An antibody against this lipoprotein from Chryseobacterium faces a surface where lysines and glutamates lie among hydrophobic side chains. Covering the greasy parts means approaching the charges too, and a charge stripped of water is costly unless it finds a partner.

Target: MKAWSYLLLLFIMITSCSGNSSSQKLTWYNNSAITNITEDPDKPNEVVRVAIGISAQVFYISKKSPDYKSLIEKATLSFKESKTYNIGIENKTNIIKEIKEVK

Starting Fv: VH: QVQLVQSGAEVKKPGSSVKVSCKASGGTLSNSEMHWVRQAPGQGLEWMGGIIPIFDLIDYNQRFKGRVTITADESTSTAYMELSSLRSEDTAVYYCARYQFDRKYGRLNDYWGQGTLVTVSS VL: DIVMTQTPLSLSVTPGQPASISCRSSQSLDYGFRYKKLHWYLQKPGQSPQLLIYFVSILASGVPDRFSGSGSGTDFTLKISRVEAEDVGVYYCMQETLLLMTFGQGTKLEIK

The predicted pose of the binder on its target:
Amino acid sequence: MKAWSYLLLLFIMITSCSGNSSSQKLTWYNNSAITNITEDPDKPNEVVRVAIGISAQVFYISKKSPDYKSLIEKATLSFKESKTYNIGIENKTNIIKEIKEVK
Amino acid sequence: QVQLVQSGAEVKKPGSSVKVSCKASGGTLSNSEMHWVRQAPGQGLEWMGGIIPIFDLIDYNQRFKGRVTITADESTSTAYMELSSLRSEDTAVYYCARYQFDRKYGRLNDYWGQGTLVTVSS
Amino acid sequence: DIVMTQTPLSLSVTPGQPASISCRSSQSLDYGFRYKKLHWYLQKPGQSPQLLIYFVSILASGVPDRFSGSGSGTDFTLKISRVEAEDVGVYYCMQETLLLMTFGQGTKLEIK
Repeated sequence: MKAWSYLLLLFIMITSCSGNSSSQKLTWYNNSAITNITEDPDKPNEVVRVAIGISAQVFYISKKSPDYKSLIEKATLSFKESKTYNIGIENKTNIIKEIKEVK
Repeated sequence: QVQLVQSGAEVKKPGSSVKVSCKASGGTLSNSEMHWVRQAPGQGLEWMGGIIPIFDLIDYNQRFKGRVTITADESTSTAYMELSSLRSEDTAVYYCARYQFDRKYGRLNDYWGQGTLVTVSS
Repeated sequence: DIVMTQTPLSLSVTPGQPASISCRSSQSLDYGFRYKKLHWYLQKPGQSPQLLIYFVSILASGVPDRFSGSGSGTDFTLKISRVEAEDVGVYYCMQETLLLMTFGQGTKLEIK
């Protein structure tokens, strides 16, 4: 396990006990569809590029996330069928951390 | 015009493996959804699996219980299907198919290879 | 697992007469938001399958308008208003979910 990966895991445990971290402060795009999914030309083995709604911003799904399979399946379903979700974005990185059913 | 050209017919013994290739000519596999479908003599179409290479998204028909491996090589615009532990009932024509969805107009285009006959006999 | 059931499995039609093929899924296909993922394929004798109708009712490029598709829920229908000799072959319905594809058994169309 890389030292960076170990520090990330420790950081997550601390935030569950004591308060906020960047992973807990998500920006939510509610009732939104993923409108494009493309390869990242710079980091094709690390991320996938994602467009949400009419936003001009580039968002990402990390291929290294333990949740990658669940995230990419929901994203692909949203892209192919226009299904909407509540989509949680990590503010500093524009990485999608959560994709949840709209209640 | 995109065309899918598959590798030639093969004769195999039971217990061996076969790997069929599917090359896109006149285009690329970029952003492609690729599928493998087989048809036993006188039978209907049976889905084997599919792949979206740039998403690392792959799914298989559970009926094959891990005997199928589907891969894609973007640099050569070639998809592959490998079927292991061959049985006589695996004798079939194997098709590759490419699906291309135009979200702007909701238009689905399909492209099919010519098929590859795989014969499994002792 | 979704099962797709076609009726009839064989159909013999006089040229110029209508034809209708039914496809029933074991589960409702109404779960899609914009597009119901039910398609129809034609495999002409000696050829690879080709897309005929997609998303229930949309004609693929080059398909004549005498073909139509309809349906919802579990019940879907392909219609040919006037059968022509070039329509001979096997018709398959197919549903997809994410990557999964499930074909019906096929309906062989012949000319009387």

Structures and outcomes alike are computed, so each verdict comes from a prediction rather than an assay. Numbering is sequential along each chain. Antibody residues are marked VH or VL, and unmarked residues are the target's. The starting Fv is the first incumbent, the design each variant has to beat.

## Round 1

The mutations are VH I54T, VH L57R and VL Y35Q. VH I54 rests against E39 and hydrogen-bonds to K63 through its backbone, VH L57 lies on E73 and T76, and VL Y35 grazes K80 and E81. The result is a predicted loss, with no reliable pose. Making two hydrophobic CDR-H2 contacts polar may be the cost, though no mutation is isolated.

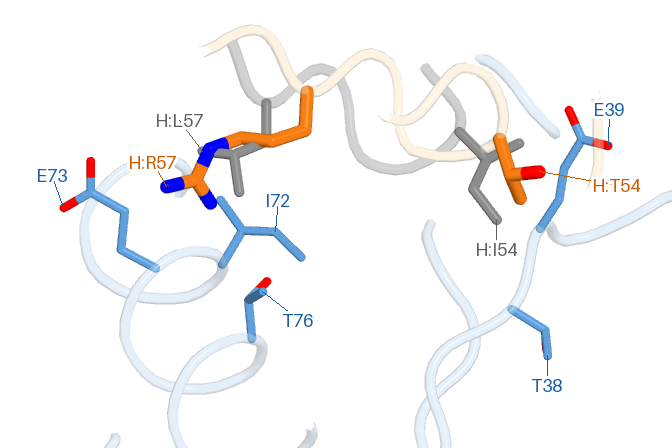
VH L57R and VH I54T overlaid on the incumbent's pose near E39, E73 and T76, with old side chains gray, new ones orange and target residues blue. Only one of the repeated predictions is pictured each time, with dashes for its possible hydrogen bonds; a bond that most other predictions lack is treated as absent in the text.

## Round 2

VH N31W replaces a residue that brushes E39, and VH D56Y one that forms a salt bridge with K63. A predicted loss follows. The complex is too uncertain to read, but tyrosine cannot supply the charge that paired with K63.

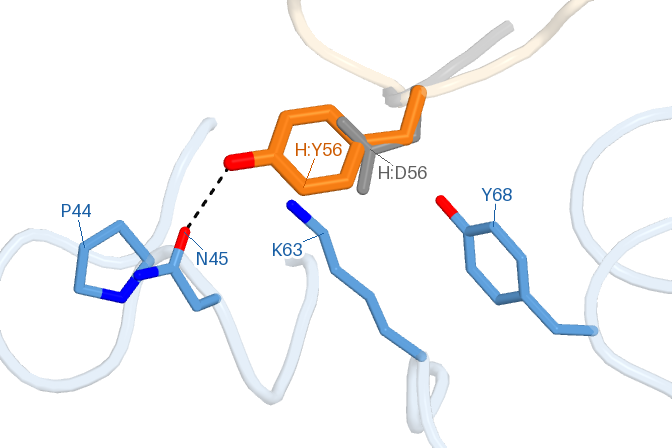
VH D56Y beside K63 and Y68.

## Round 3

This round combines VH E33Y, VL Y31N and VL K37Q. VH E33 forms a salt bridge with K80, VL Y31 skims E81, and VL K37 leans on E81. Together they give a predicted loss and no dependable structure. Taking an acid away from K80 is one plausible cause.

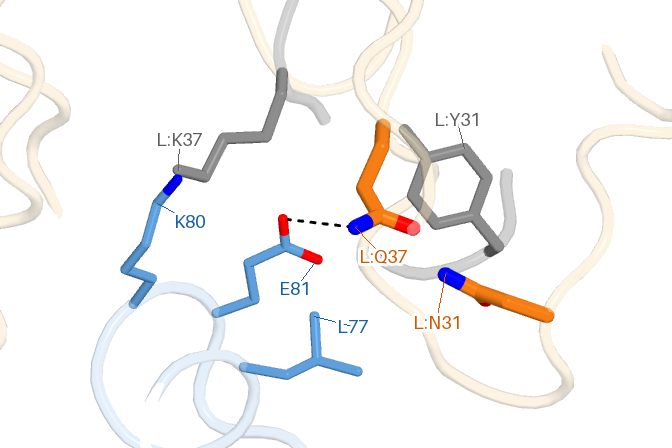
VL K37Q and VL Y31N near L77, K80 and E81.

## Round 4

VH L57H alone changes the leucine lying across E73 and T76. It comes out as a predicted loss, leaving the antibody's placement unclear. This face of the target helix probably suits a nonpolar side chain better than a polar ring.

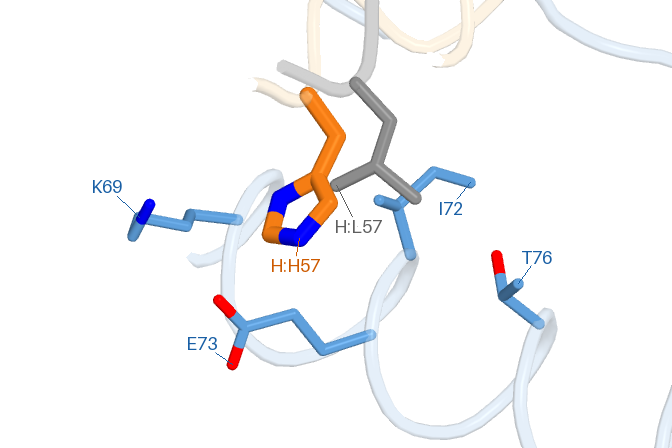
VH L57H beside I72, E73 and T76.

## Round 5

VH D56Q neutralizes the partner of K63, while VL K37F replaces the lysine resting on E81. The pair brings a predicted loss. With no trustworthy pose, the missing salt bridge and the added ring both remain suspects.

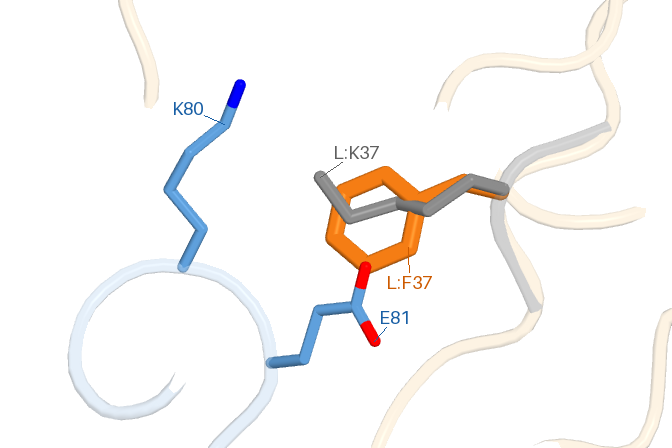
VL K37F overlaid on the incumbent's pose near K80 and E81.

## Round 6

VH L57R returns with VL Y31W and VL Y35F. The leucine contacts E73 and T76; both tyrosines lightly touch E81, and VL Y35 also reaches K80. This is a predicted loss, without a settled pose. Giving up the leucine could explain it, as in round 4, although the aromatic swaps may contribute.

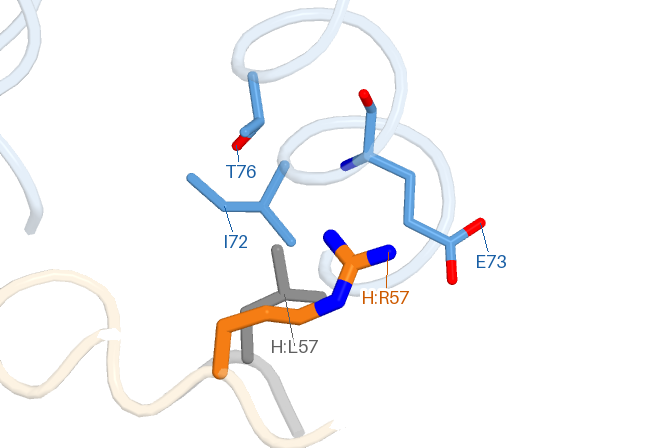
VH L57R overlaid on the incumbent's pose near I72, E73 and T76.

## Round 7

VL K37Y changes only the lysine against E81. The outcome is a predicted loss, and new contacts cannot be assigned. A rigid aromatic ring may fit poorly here, which would also agree with round 5.

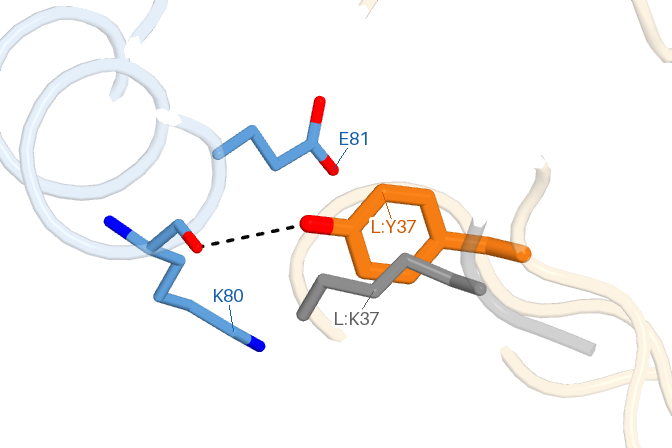
VL K37Y beside K80 and E81.

## Round 8

VL R34Y alters a CDR-L1 residue whose backbone hydrogen-bonds to the backbone of E81. The variant shows a predicted loss and no reliable placement. Tyrosine could make the same bond, so the contacts do not explain this.

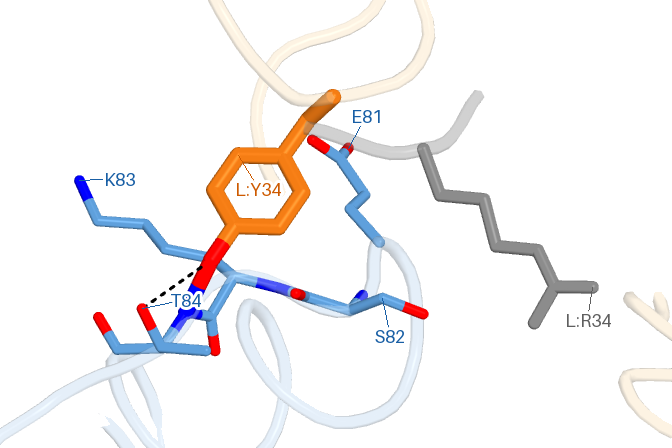
VL R34Y near E81, S82 and K83.

## Round 9

VH F101Y adds a hydroxyl to a ring that grazes K80, and VL T97H replaces a CDR-L3 residue with no consistent contact. The result is a predicted gain, and both enter the incumbent. VL H97 now rests on L77, while VH Y101 brushes F79 and K80. The longer reach of histidine is a likely contributor, but the two mutations are not separated.

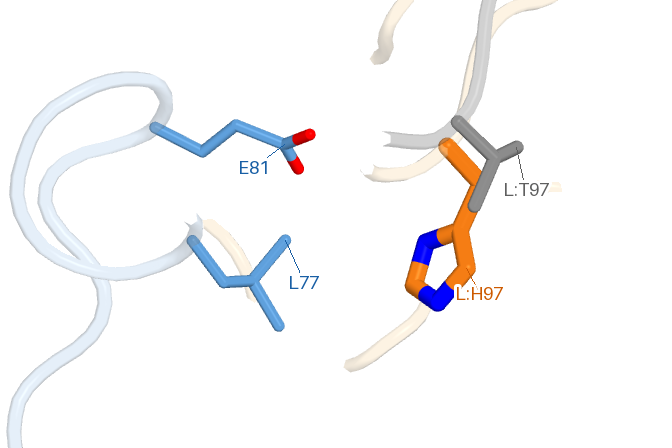
VL T97H near L77 and E81.

## Round 10

VH E33D shortens an acid paired with K80, and VH I54R replaces the isoleucine by E39 and K63. The predicted loss is large, and the pose becomes uncertain. Aspartate may fall short of K80, or arginine may suit the isoleucine's place poorly despite the nearby E39.

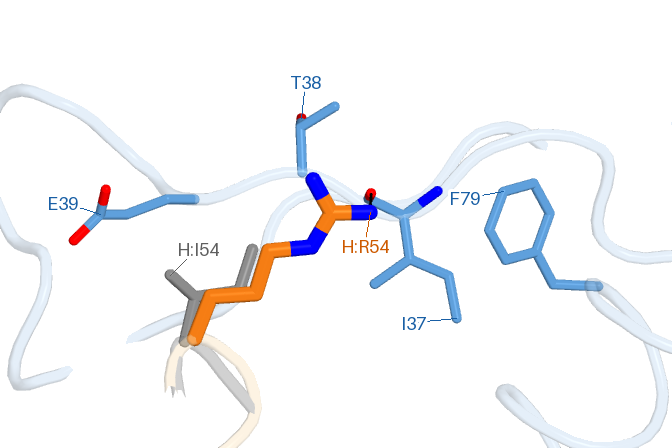
VH I54R near I37, T38 and E39.

## Round 11

VL Y31R, VL F33G and VL Y35I remove three rings from CDR-L1. In the incumbent, VL Y31 skims K83, VL F33 lies against E81 and K83, and VL Y35 grazes E81 and S82. A large predicted gain carries all three forward.

VL I35 settles against E81 and S82, and both it and VL R34 gain main-chain hydrogen bonds to the backbone of E81. VL R31 and VL G33 touch E81 and K83 only lightly. A less bulky, more flexible loop may approach closely enough to pair backbones, with the credit belonging to the set.

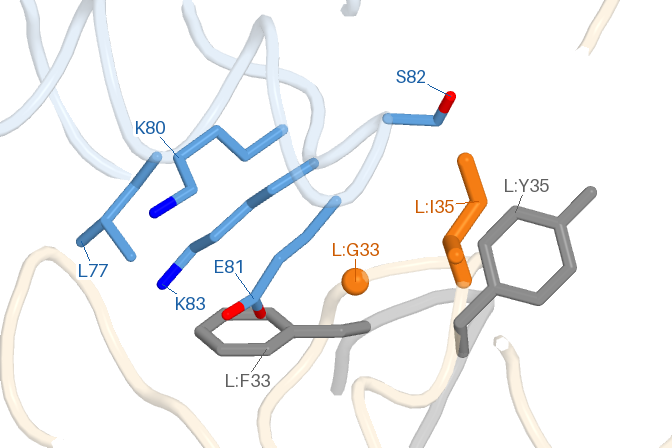
VL F33G and VL Y35I along E81, S82 and K83.

## Round 12

VL E96Y replaces the light chain's salt-bridge partner for K80. It produces a large predicted loss. Tyrosine still hydrogen-bonds to K80, and VH I58 gains a backbone hydrogen bond to K69, but both CDR-L1 backbone bonds to E81 disappear, along with the packing of VL I35 against E81. The charge pair apparently helps hold the neighboring loop in place, which a neutral hydrogen bond does not.

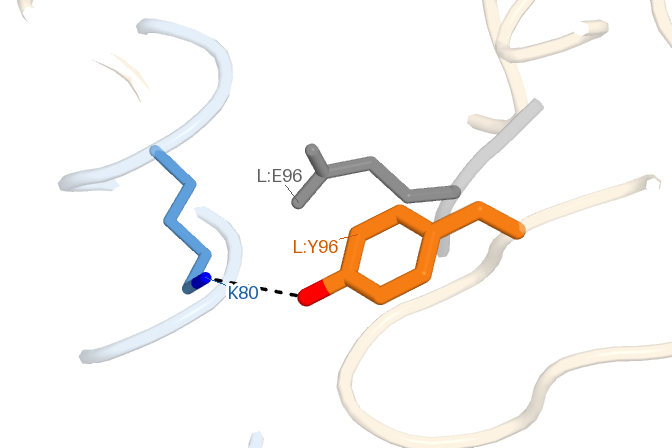
VL E96Y beside K80.

## Round 13

VH F55R comes with VH L57H. The phenylalanine sits on I37 and I72 with a backbone hydrogen bond to Y68, and the leucine contacts T76. A large predicted loss results, with no credible pose. Arginine probably pays heavily for bringing charge to a hydrophobic patch, and the histidine was already unfavorable alone.

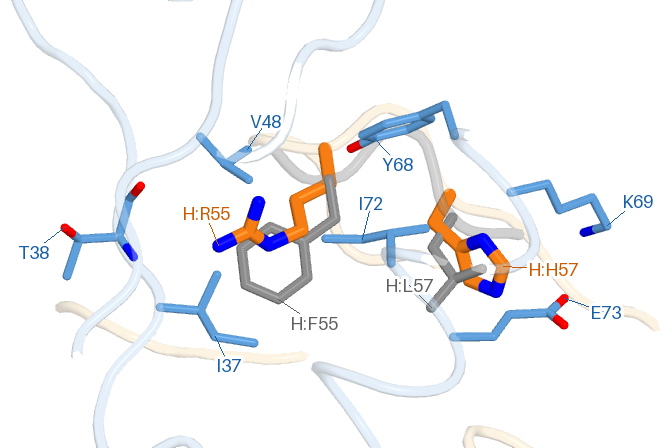
VH F55R and VH L57H overlaid on the incumbent's pose near I37, V48 and I72.

## Round 14

The mutations are VH F55L, VH Y101R and VL I35Y. Their old side chains contact I37 and I72, F79, and E81 and S82, respectively. The prediction is essentially a tie, so the incumbent stays.

VH L55 covers I37, V48 and I72 and keeps the bond to Y68, and VL Y35 preserves the isoleucine's contacts. VH R101 lies against K80, bringing two positive charges close. Each mutation may be tolerated, or their effects may cancel.

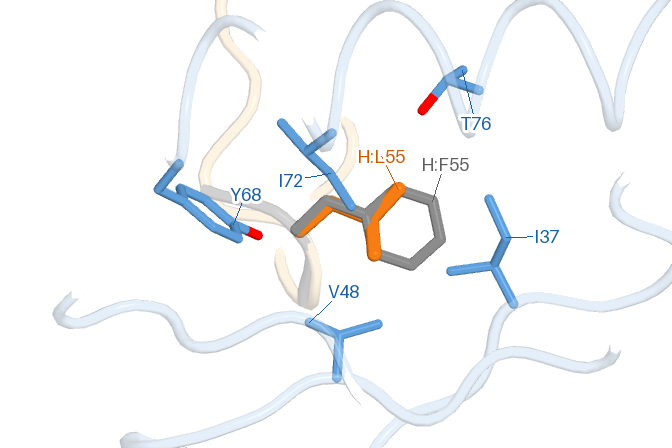
VH F55L among I37, V48, Y68 and I72.

## Round 15

VL K37L replaces a lysine that now lies against K80 and E81, hydrogen-bonding to the backbone of K80 while sitting near its positive charge. This yields a predicted gain and joins the incumbent.

Leucine keeps the packing, and VH R103 gains contact with S82 and a hydrogen bond to the backbone of I34. Relief of repulsion probably outweighs the lysine's lost hydrogen bond. Tyrosine also removed the charge yet fared worse, albeit in an earlier design, so shape seems to matter too.

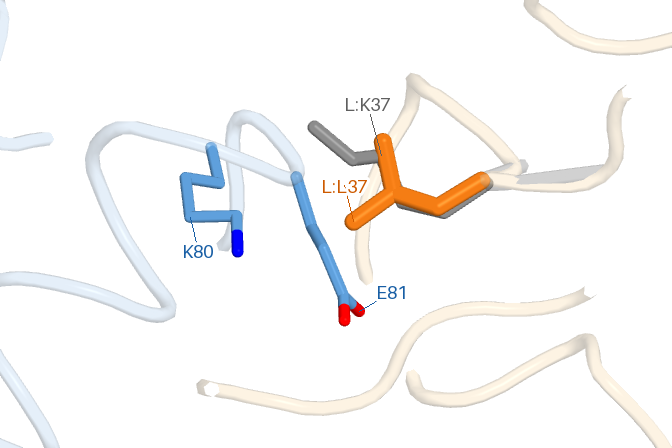
VL K37L beside K80 and E81.

## Round 16

VH I52P changes a residue that only grazes T76. The predicted loss is large. Proline makes no lasting contact, the antibody shifts, and VH R103 leaves T35. Proline's constrained backbone may distort CDR-H2, so a minor contact position can still matter for loop shape.

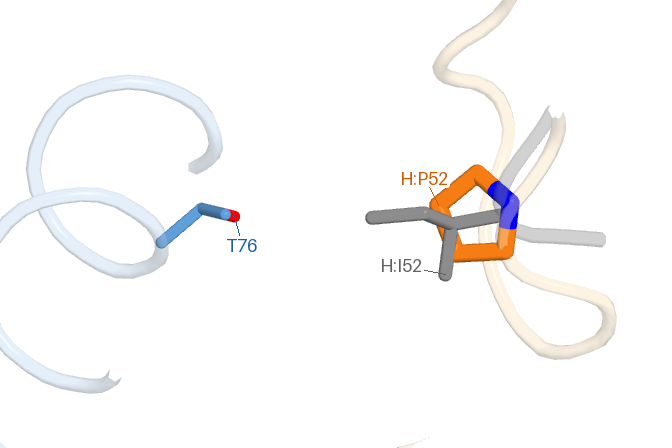
VH I52P near T76.

## Round 17

VH I54F is paired with VH F55L. The isoleucine rests on T38 and E39, and the phenylalanine on I37, V48 and I72. The pair earns a predicted gain and is kept.

VH F54 adds I37 to the earlier contacts, VH L55 covers the same patch as before, and their backbone bonds to K63 and Y68 persist. Moving the ring one position along may cover the hydrophobic surface more fully, though neither mutation is tested alone.

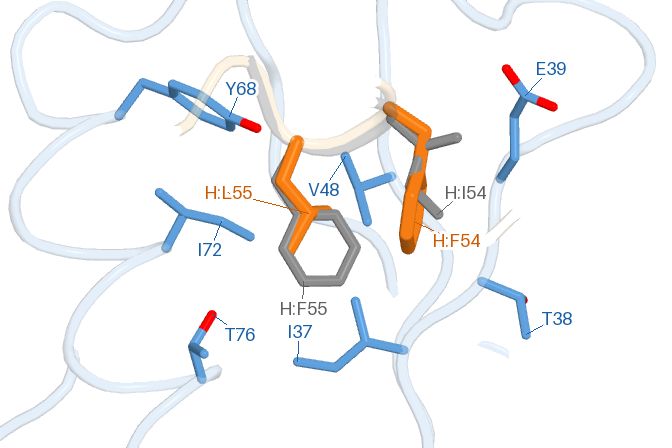
VH I54F and VH F55L near I37, E39, V48 and I72.

## What the predictions favor

The round 17 design is the best overall, a large predicted gain over the start, with a confidently modelled interface.

Final Fv: VH: QVQLVQSGAEVKKPGSSVKVSCKASGGTLSNSEMHWVRQAPGQGLEWMGGIIPFLDLIDYNQRFKGRVTITADESTSTAYMELSSLRSEDTAVYYCARYQYDRKYGRLNDYWGQGTLVTVSS VL: DIVMTQTPLSLSVTPGQPASISCRSSQSLDRGGRIKLLHWYLQKPGQSPQLLIYFVSILASGVPDRFSGSGSGTDFTLKISRVEAEDVGVYYCMQEHLLLMTFGQGTKLEIK

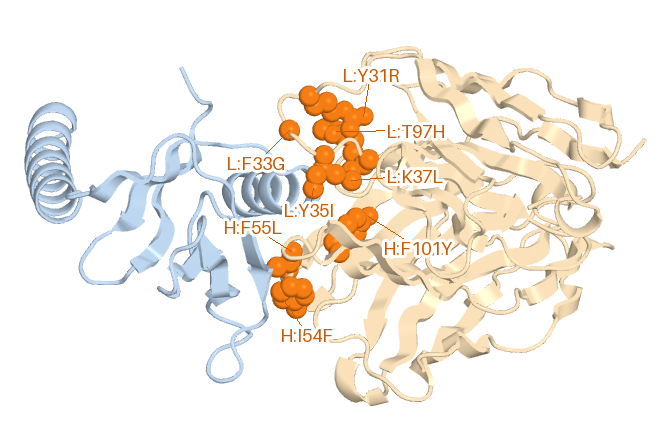
The final complex, with the target pale blue, the antibody pale orange and side chains that differ from the start as orange spheres.

The predictions favor acids facing the target's lysines: VH E33 and VL E96 at K80, and VH D56 at K63. Only VL E96 is tested alone. Beside K80, VL position 37 does best with leucine, uncharged and aliphatic.

They also favor hydrophobic side chains in CDR-H2, where VH F54, VH L55 and VH L57 together cover I37, V48 and I72. A less aromatic CDR-L1 pairs its backbone with E81, which in the final model also forms a salt bridge with VL R31. VL H97 and VL L98 cover L77, while VH Y101 and VH R103 lie against F79.

The changes to avoid, by these predictions, are removing or shortening the paired acids, putting polar or charged residues at the hydrophobic CDR-H2 contacts, placing aromatic rings at VL positions 34 or 37, and introducing proline at VH position 52.